Biochemist: The target is a bacterial HTH MerR-type domain-containing protein: MSQEILYTVPQLSKELAITERTIRFYESKNLIKPKRVGSTRIFNYKDRARLLIILRAKKLGFSLKEIKTYLDLYEVEPSQKIQSKNALKAISHRLFQLEDQKKEINIIIKELKSLKKDIVKTLEHS

The starting design is an 89-residue minibinder: PEDLDPDEREQLLAEQTAEFFADLFESIYELFLAFAGNPTIQRKVKRLFEAVLRYAAVVFKDNFEPEHQEPYEPLERLANGYLEAMDAQ

Structure prediction before any mutation:
Amino acid sequence: MSQEILYTVPQLSKELAITERTIRFYESKNLIKPKRVGSTRIFNYKDRARLLIILRAKKLGFSLKEIKTYLDLYEVEPSQKIQSKNALKAISHRLFQLEDQKKEINIIIKELKSLKKDIVKTLEHS
Amino acid sequence: PEDLDPDEREQLLAEQTAEFFADLFESIYELFLAFAGNPTIQRKVKRLFEAVLRYAAVVFKDNFEPEHQEPYEPLERLANGYLEAMDAQ
């Protein structure tokens, strides 16, 4: 039988370049559920993969609620089609948010360019 | 310098973001005052201020969990105070 690779909190902290406090925070939010052997938390490859998903999704700005919904659905829903639809919904929502922010930045840039033009004209006529 | 969990880190970032926008609003208001007597430029500076306020609202709504969005309320009140002052000019 193949042997399962197991990780401790310090090992994951070092490998993923995150603090042990960060790992414990995600456990406290029920985003990961490692086994306990005595007082020691033991993570398997599945727990490591979930943690990687959390870290990548947070970098893109997904909410903890969205991440939990995805991870919980992945656990109980074997269909890749339904999992892909859930991921597509989350990605589409984040794209909409980012396009909205980009729209507001572009408005600011337009106003600054217009203001710059008028100030230059003021300096030319003084 | 203490190690912060992700929740504490997000709260600190939200507070720092609000401070950044508050300083920016003050700077834009100072620019508005610097162009007293030039209503064309003052109107454009006010439009710039309003665009920045809309951006701040979107930043807080879309980039912070709801429990970390509370610094936006006093920031919005501050910004509205500046807008009222500009309208009184």

How does it sit?

Structural biologist: Binder helix 2 runs along the target from Arg94 to Ile119, meeting leucines and isoleucines flanked by polar residues. The binder's acidic N-terminal stretch lies against the target's Arg21 and Phe25, and a loop after helix 2 reaches the target's Lys58. All structures and outcomes here are computed, with no measured affinities behind them.

Biochemist: Each step is compared with the incumbent, the best design so far. Take valine 52 to alanine, in helix 2, where the valine rests on the target's Ile108. Might the variant be expected to bind more poorly?

Structural biologist: No; binding should be similar. Alanine only grazes that isoleucine, so the larger side chain seems dispensable. The starting design remains the incumbent.

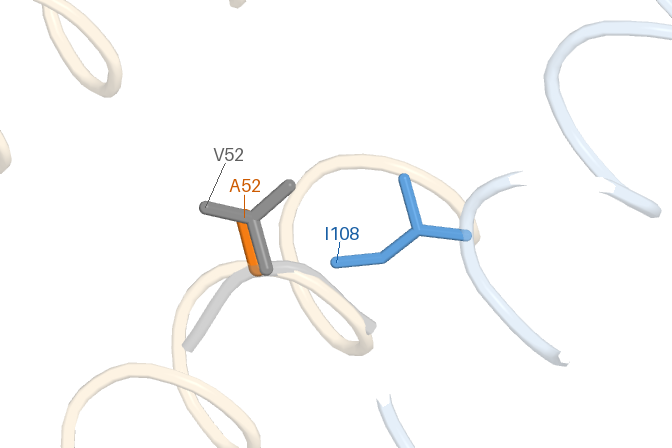
Valine 52 to alanine near Ile108, with the old side chain gray, the new one orange and target residues blue. Only one of the repeated predictions is pictured each time, with dashes for its possible hydrogen bonds; the text goes by what most predictions agree on, which may be fewer bonds.

Biochemist: Its neighbor Ala51 also touches the target's Ile108. Is binding diminished with alanine 51 to threonine?

Structural biologist: No, it is predicted to be undiminished, though no better. Threonine adds contact with the target's Ile107 and a hydrogen bond to its Glu111, but the binder's Arg47 loses its salt bridge to that glutamate. The changes may cancel.

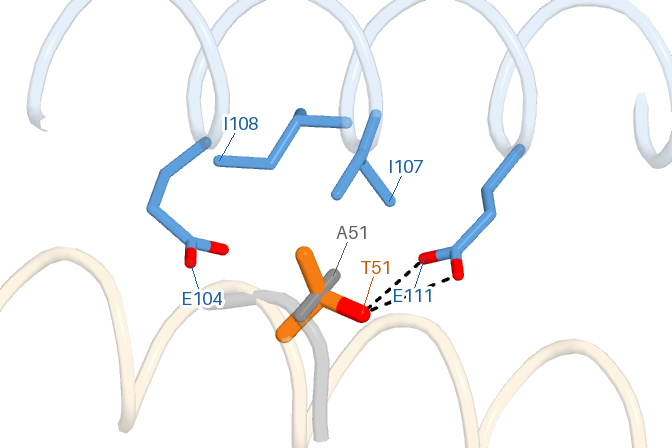
Alanine 51 to threonine, with the target's Glu104, Ile107, Ile108 and Glu111.

Biochemist: Val45, in helix 2, sits against the target's Leu115. If the incumbent acquires valine 45 to arginine, which direction would binding move?

Structural biologist: Downward, most likely. Arginine finds no lasting partner, and contacts shift along the helix, with the binder's Ala51 leaving the target's Ile108. A long, charged side chain probably suits this greasy spot poorly.

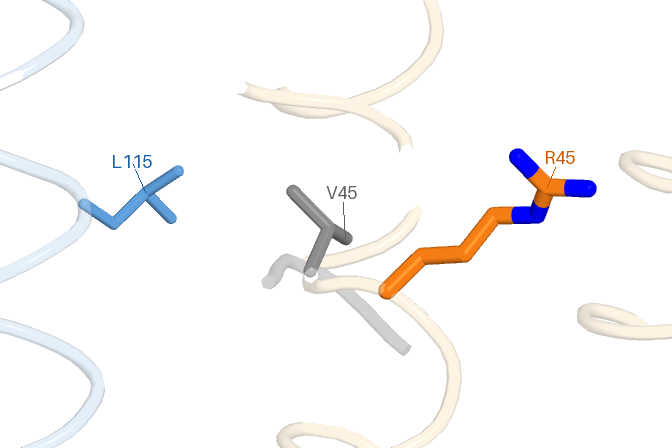
Valine 45 to arginine, with the target's Leu115.

Biochemist: In helix 1, Pro6 lies against the target's Thr22 and Phe25. How would binding shift with proline 6 to glutamine?

Structural biologist: It would likely weaken. Glutamine keeps the target's Phe25 and reaches its Leu64, but leaves its Thr22, while the binder's Asp5 slips off the phenylalanine. Proline's rigid ring may hold this segment in place.

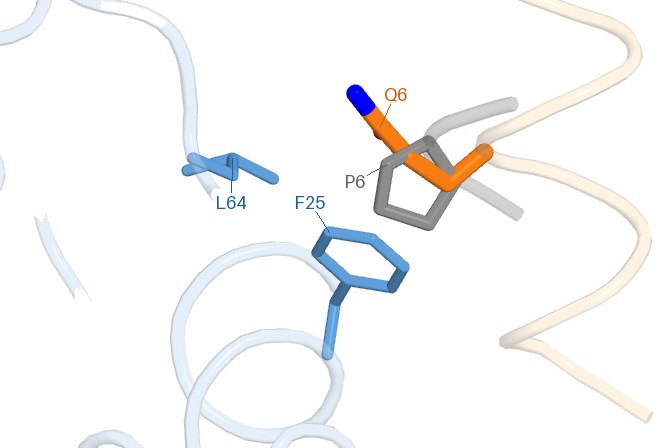
Proline 6 to glutamine, the old binder laid onto the new pose, with the target's Phe25 and Leu64.

Biochemist: Glu10, in the same helix, just brushes the target's Lys58. Might the glutamate 10 to arginine variant be expected to bind more poorly?

Structural biologist: Yes, poorer binding is expected. Arginine puts a positive charge beside that lysine, which loses its salt bridge to the binder's Glu65. Repulsion is a plausible cause.

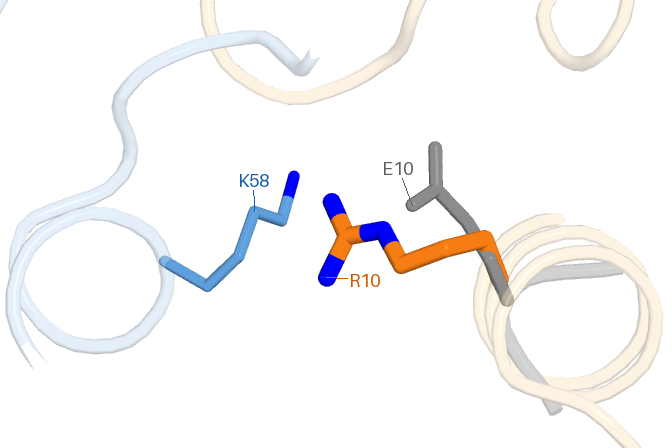
Glutamate 10 to arginine, with the target's Lys58.

Biochemist: Back to Ala51, against the target's Ile108. Is binding diminished with alanine 51 to leucine?

Structural biologist: No, the prediction is essentially unchanged. Leucine trades the target's Ile108 for its Ile107 and Glu111. As with threonine, there seems to be room for a larger residue but no reward.

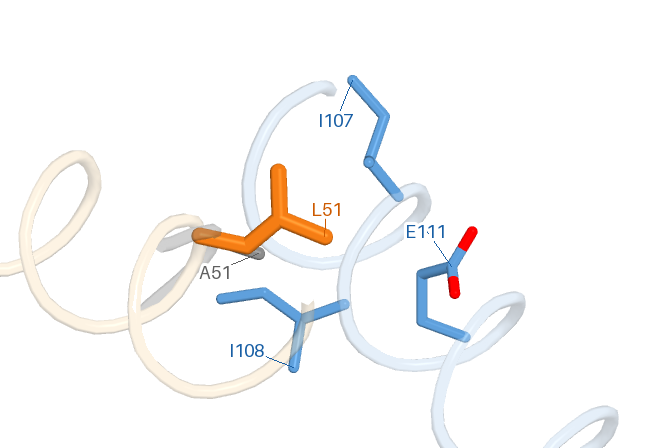
Alanine 51 to leucine, with the target's Ile107, Ile108 and Glu111.

Biochemist: Leu48, in helix 2, nestles against the target's Glu111 and Leu112. With leucine 48 to lysine, which direction would binding move?

Structural biologist: Sharply downward, most likely. The variant has no reliable placement on the target, so its contacts are unknown. I infer that a charge is costly in this largely hydrophobic patch, even with a glutamate nearby.

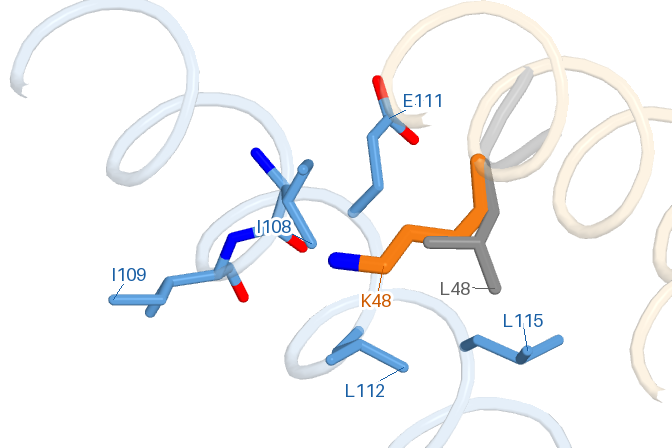
Leucine 48 to lysine, the variant laid onto the earlier design's pose, with the target's Ile108, Ile109, Glu111, Leu112 and Leu115.

Biochemist: How would binding shift if the binder took on glutamate 10 to tryptophan, where the glutamate skims the target's Lys58?

Structural biologist: It would probably not shift. The ring lies against that lysine, and the salt bridge from the binder's Glu65 survives. Arginine's trouble was therefore probably its charge rather than its bulk or the loss of glutamate.

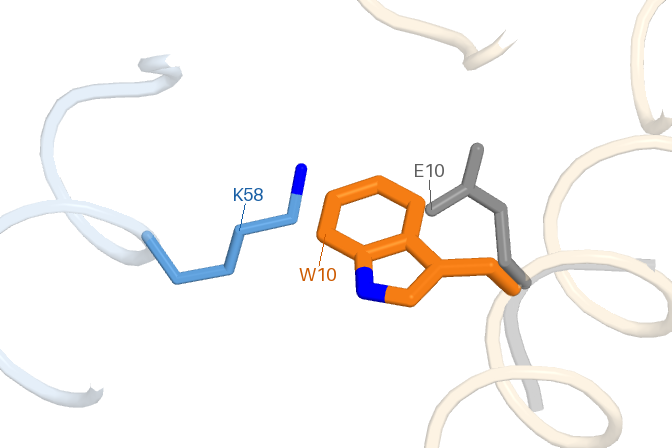
Glutamate 10 to tryptophan, with the target's Lys58.

Biochemist: Glu65 itself sits in the loop after helix 2. Besides pairing with the target's Lys58, it touches the target's Ser63 and hydrogen bonds to the backbone of its Leu64. Might glutamate 65 to arginine be expected to bind more poorly?

Structural biologist: Yes, far poorer binding is expected, and no convincing arrangement of the complex emerges. Arginine presumably cannot replace a carboxylate that both pairs with a lysine and accepts a backbone hydrogen bond.

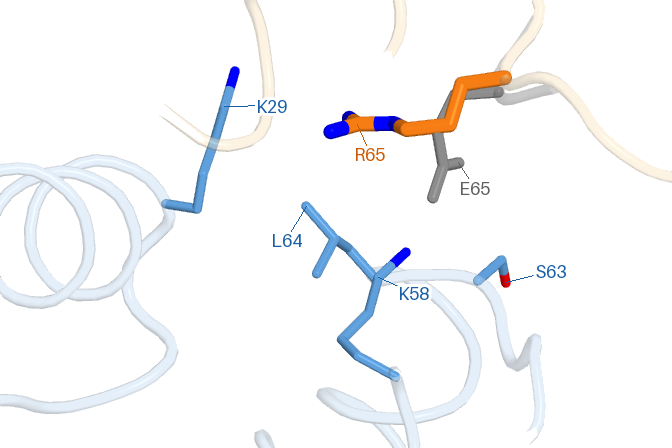
Glutamate 65 to arginine, with the target's Lys29, Lys58, Ser63 and Leu64.

Biochemist: Is binding diminished with leucine 48 to asparagine, at the contact with the target's Glu111 and Leu112?

Structural biologist: Yes, greatly diminished in the prediction, with the binder's position left uncertain. Asparagine is neutral, so lysine's charge cannot be the whole story. Losing leucine's hydrophobic surface could explain both.

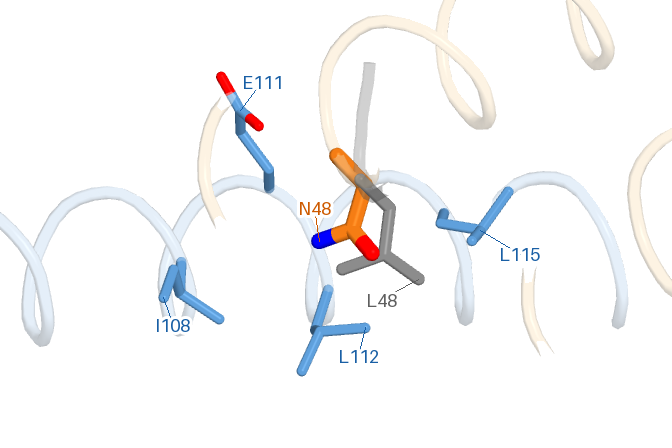
Leucine 48 to asparagine, with the target's Ile108, Glu111, Leu112 and Leu115.

Biochemist: Suppose the incumbent acquires glutamate 65 to tyrosine, where the glutamate engages the target's Lys58, Ser63 and Leu64. Which direction would binding move?

Structural biologist: Steeply downward, most likely, again without a trustworthy model of the complex. A neutral replacement also fares badly, which suggests that the carboxylate itself matters, although both substitutes are bulkier too.

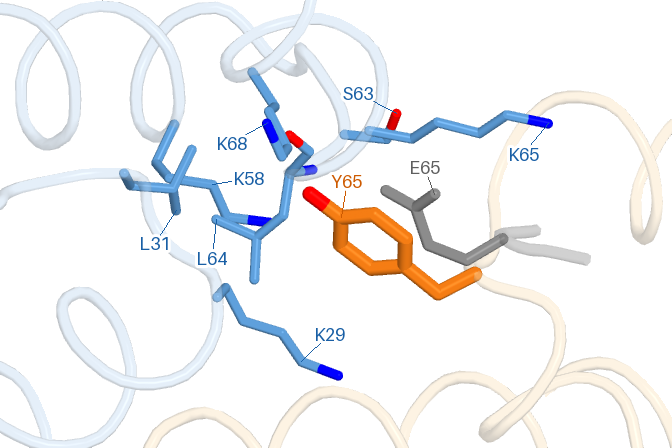
Glutamate 65 to tyrosine, with the target's Lys29, Leu31, Lys58, Ser63, Leu64, Lys65 and Lys68.

Biochemist: Asp7, in helix 1, leans on the target's Phe25. How would binding shift with aspartate 7 to glutamine?

Structural biologist: It would probably hold steady. Glutamine keeps the same contact, so the negative charge appears optional here.

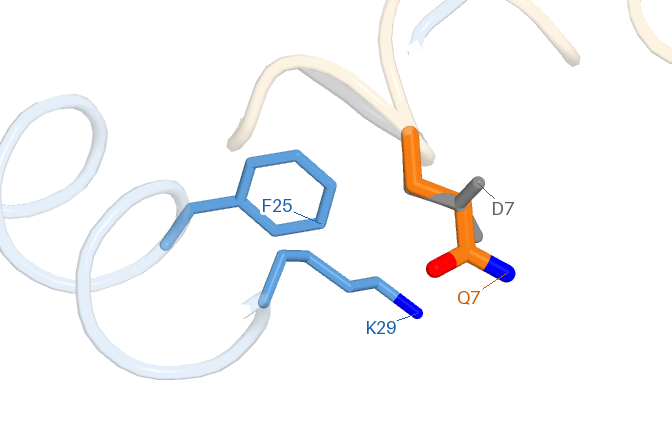
Aspartate 7 to glutamine, with the target's Phe25 and Lys29.

Biochemist: At that same contact with the target's Phe25, might aspartate 7 to lysine be expected to bind more poorly?

Structural biologist: Yes, much poorer binding is expected. Lysine still touches the ring, but the binder's Asp5 loses the target's Arg21 and Phe25, and the binder's Glu65 loses the target's Lys58. Since glutamine is tolerated, the likely problem is a positive charge facing a basic region.

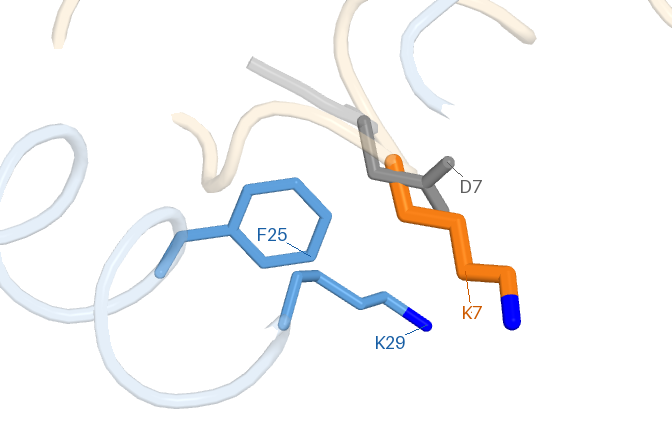
Aspartate 7 to lysine, with the target's Phe25 and Lys29.

Biochemist: Asn63, at the end of helix 2, hydrogen bonds to the target's Arg94 and Gln101. Is binding diminished with asparagine 63 to leucine?

Structural biologist: Yes, it is predicted to be diminished. Leucine cannot make those side-chain bonds and hardly reaches either partner. The binder's Glu65 also loses its salt bridge, so the asparagine may help position the adjoining loop.

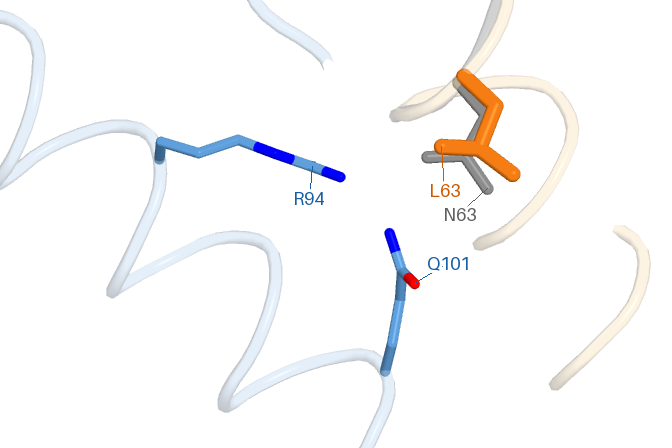
Asparagine 63 to leucine, with the target's Arg94 and Gln101.

Biochemist: Early in helix 2, Lys44 hydrogen bonds to the target's Ser114 and forms a salt bridge with its Asp118. With lysine 44 to leucine, which direction would binding move?

Structural biologist: Far downward, most likely. No dependable docking is found for this variant. Leucine lacks the amino group behind both interactions, which probably anchor this end of the helix.

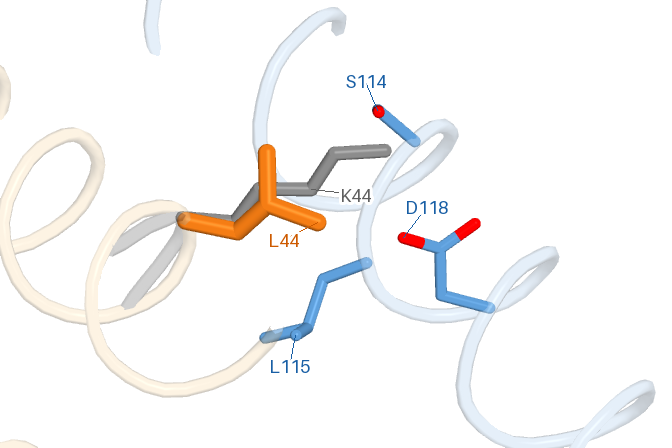
Lysine 44 to leucine, the variant laid onto the earlier design's pose, with the target's Ser114, Leu115 and Asp118.

Biochemist: Glu26, in helix 1, has no persistent contact with the target. How would binding shift with glutamate 26 to lysine?

Structural biologist: It would probably strengthen, and this variant becomes the incumbent. Lysine makes no persistent contact either, so the contacts do not explain the gain. An effect on the binder's overall charge or fold is only a guess.

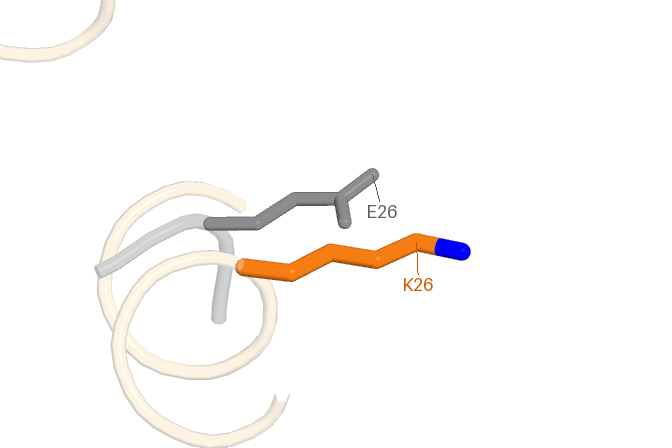
Glutamate 26 to lysine, with no target residue close enough to be drawn.

Biochemist: Asp62, late in helix 2, touches the target's Gln97, sits near its Asp100, and makes a backbone hydrogen bond to its Arg94. With Lys26 in place, might aspartate 62 to tyrosine be expected to bind more poorly?

Structural biologist: No; it should bind better. Tyrosine keeps the backbone bond, spreads across the target's Gln97, Asp100 and Gln101, and hydrogen bonds to that aspartate, which the binder's Val58 no longer touches. Replacing a like-charge repulsion with a hydrogen bond and broader packing probably explains the gain. The incumbent now carries Lys26 and Tyr62.

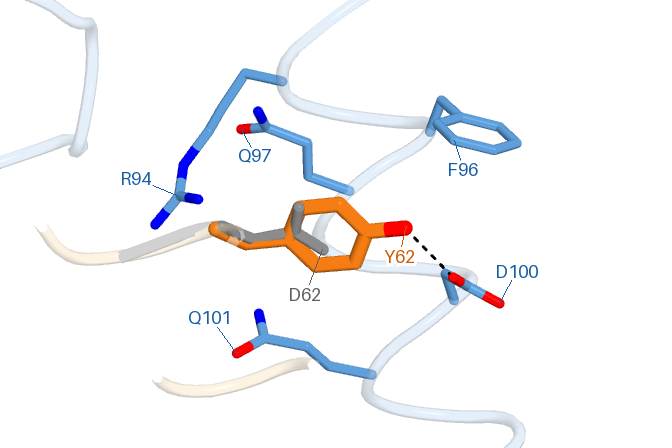
Aspartate 62 to tyrosine, with the target's Arg94, Phe96, Gln97, Asp100 and Gln101.

Biochemist: In that incumbent, Leu48 still meets the target's Glu111 and Leu112. Is binding diminished with leucine 48 to glutamate?

Structural biologist: Yes, the prediction is weaker, so leucine stays. Glutamate touches the target's Leu112 and hydrogen bonds to its backbone, but loses its Glu111. Positive, neutral and negative polar replacements all lose ground, pointing to a need for hydrophobic packing. The drop is smaller here, though against a different incumbent.

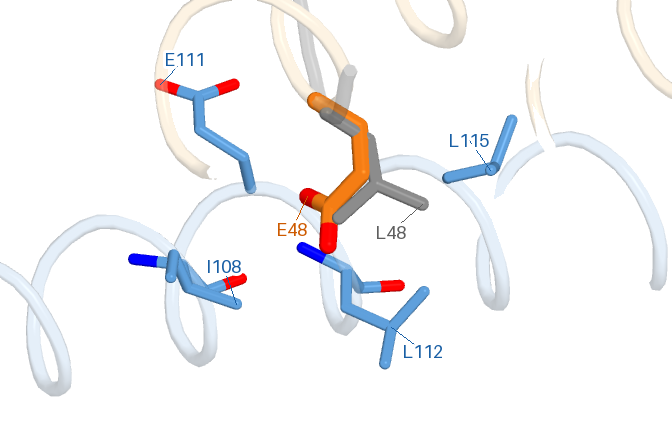
Leucine 48 to glutamate, with the target's Ile108, Glu111, Leu112 and Leu115.

Biochemist: Tyr72, in helix 3, has no regular partner on the target. If the incumbent acquires tyrosine 72 to phenylalanine, which direction would binding move?

Structural biologist: Probably nowhere. Phenylalanine also stays clear of the target, and the hydroxyl seems unimportant. The incumbent stands.

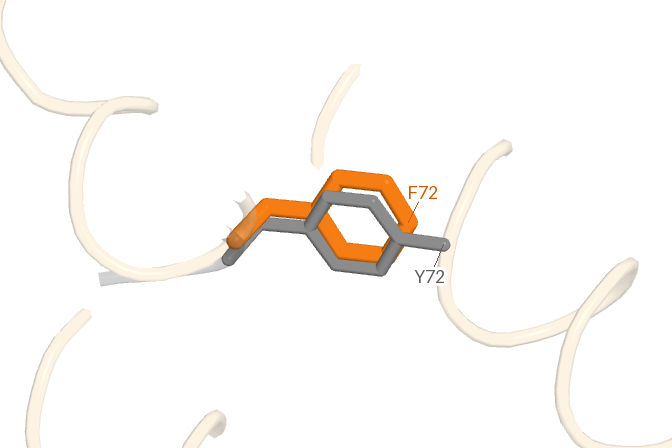
Tyrosine 72 to phenylalanine, with no target residue close enough to be drawn.

Biochemist: Which design is best overall?

Structural biologist: The one with two mutations, glutamate 26 to lysine and aspartate 62 to tyrosine. It is predicted to bind far better than the start, with a confidently modelled interface. Its sequence is: PEDLDPDEREQLLAEQTAEFFADLFKSIYELFLAFAGNPTIQRKVKRLFEAVLRYAAVVFKYNFEPEHQEPYEPLERLANGYLEAMDAQ

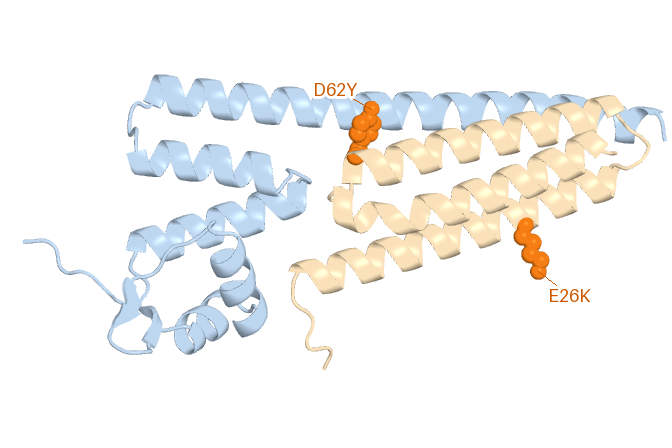
The final complex, with the target pale blue, the binder pale orange and the side chains that differ from the start as orange spheres.

Biochemist: What does this target want from a binder?

Structural biologist: The predictions favor a hydrophobic center on helix 2, with the binder's Leu48 and Val45 against the target's Leu112 and Leu115, held between polar anchors. At one end, the binder's Lys44 meets the target's Ser114 and Asp118. At the other, the binder's Asn63 bonds to the target's Arg94 and Gln101, while the binder's Glu65 engages the target's Lys58 and Leu64 backbone.

They also favor binder Pro6 against the target's Phe25, tyrosine at binder position 62 beside the target's Asp100 and, for unclear reasons, lysine at 26. Binder positions 51, 52 and 72 tolerate the changes tried. They argue against polar residues at 48, arginine at 45, leucine at 44 or 63, giving up the carboxylate at 65, and positive charge at 7 or 10, which face a basic part of the target.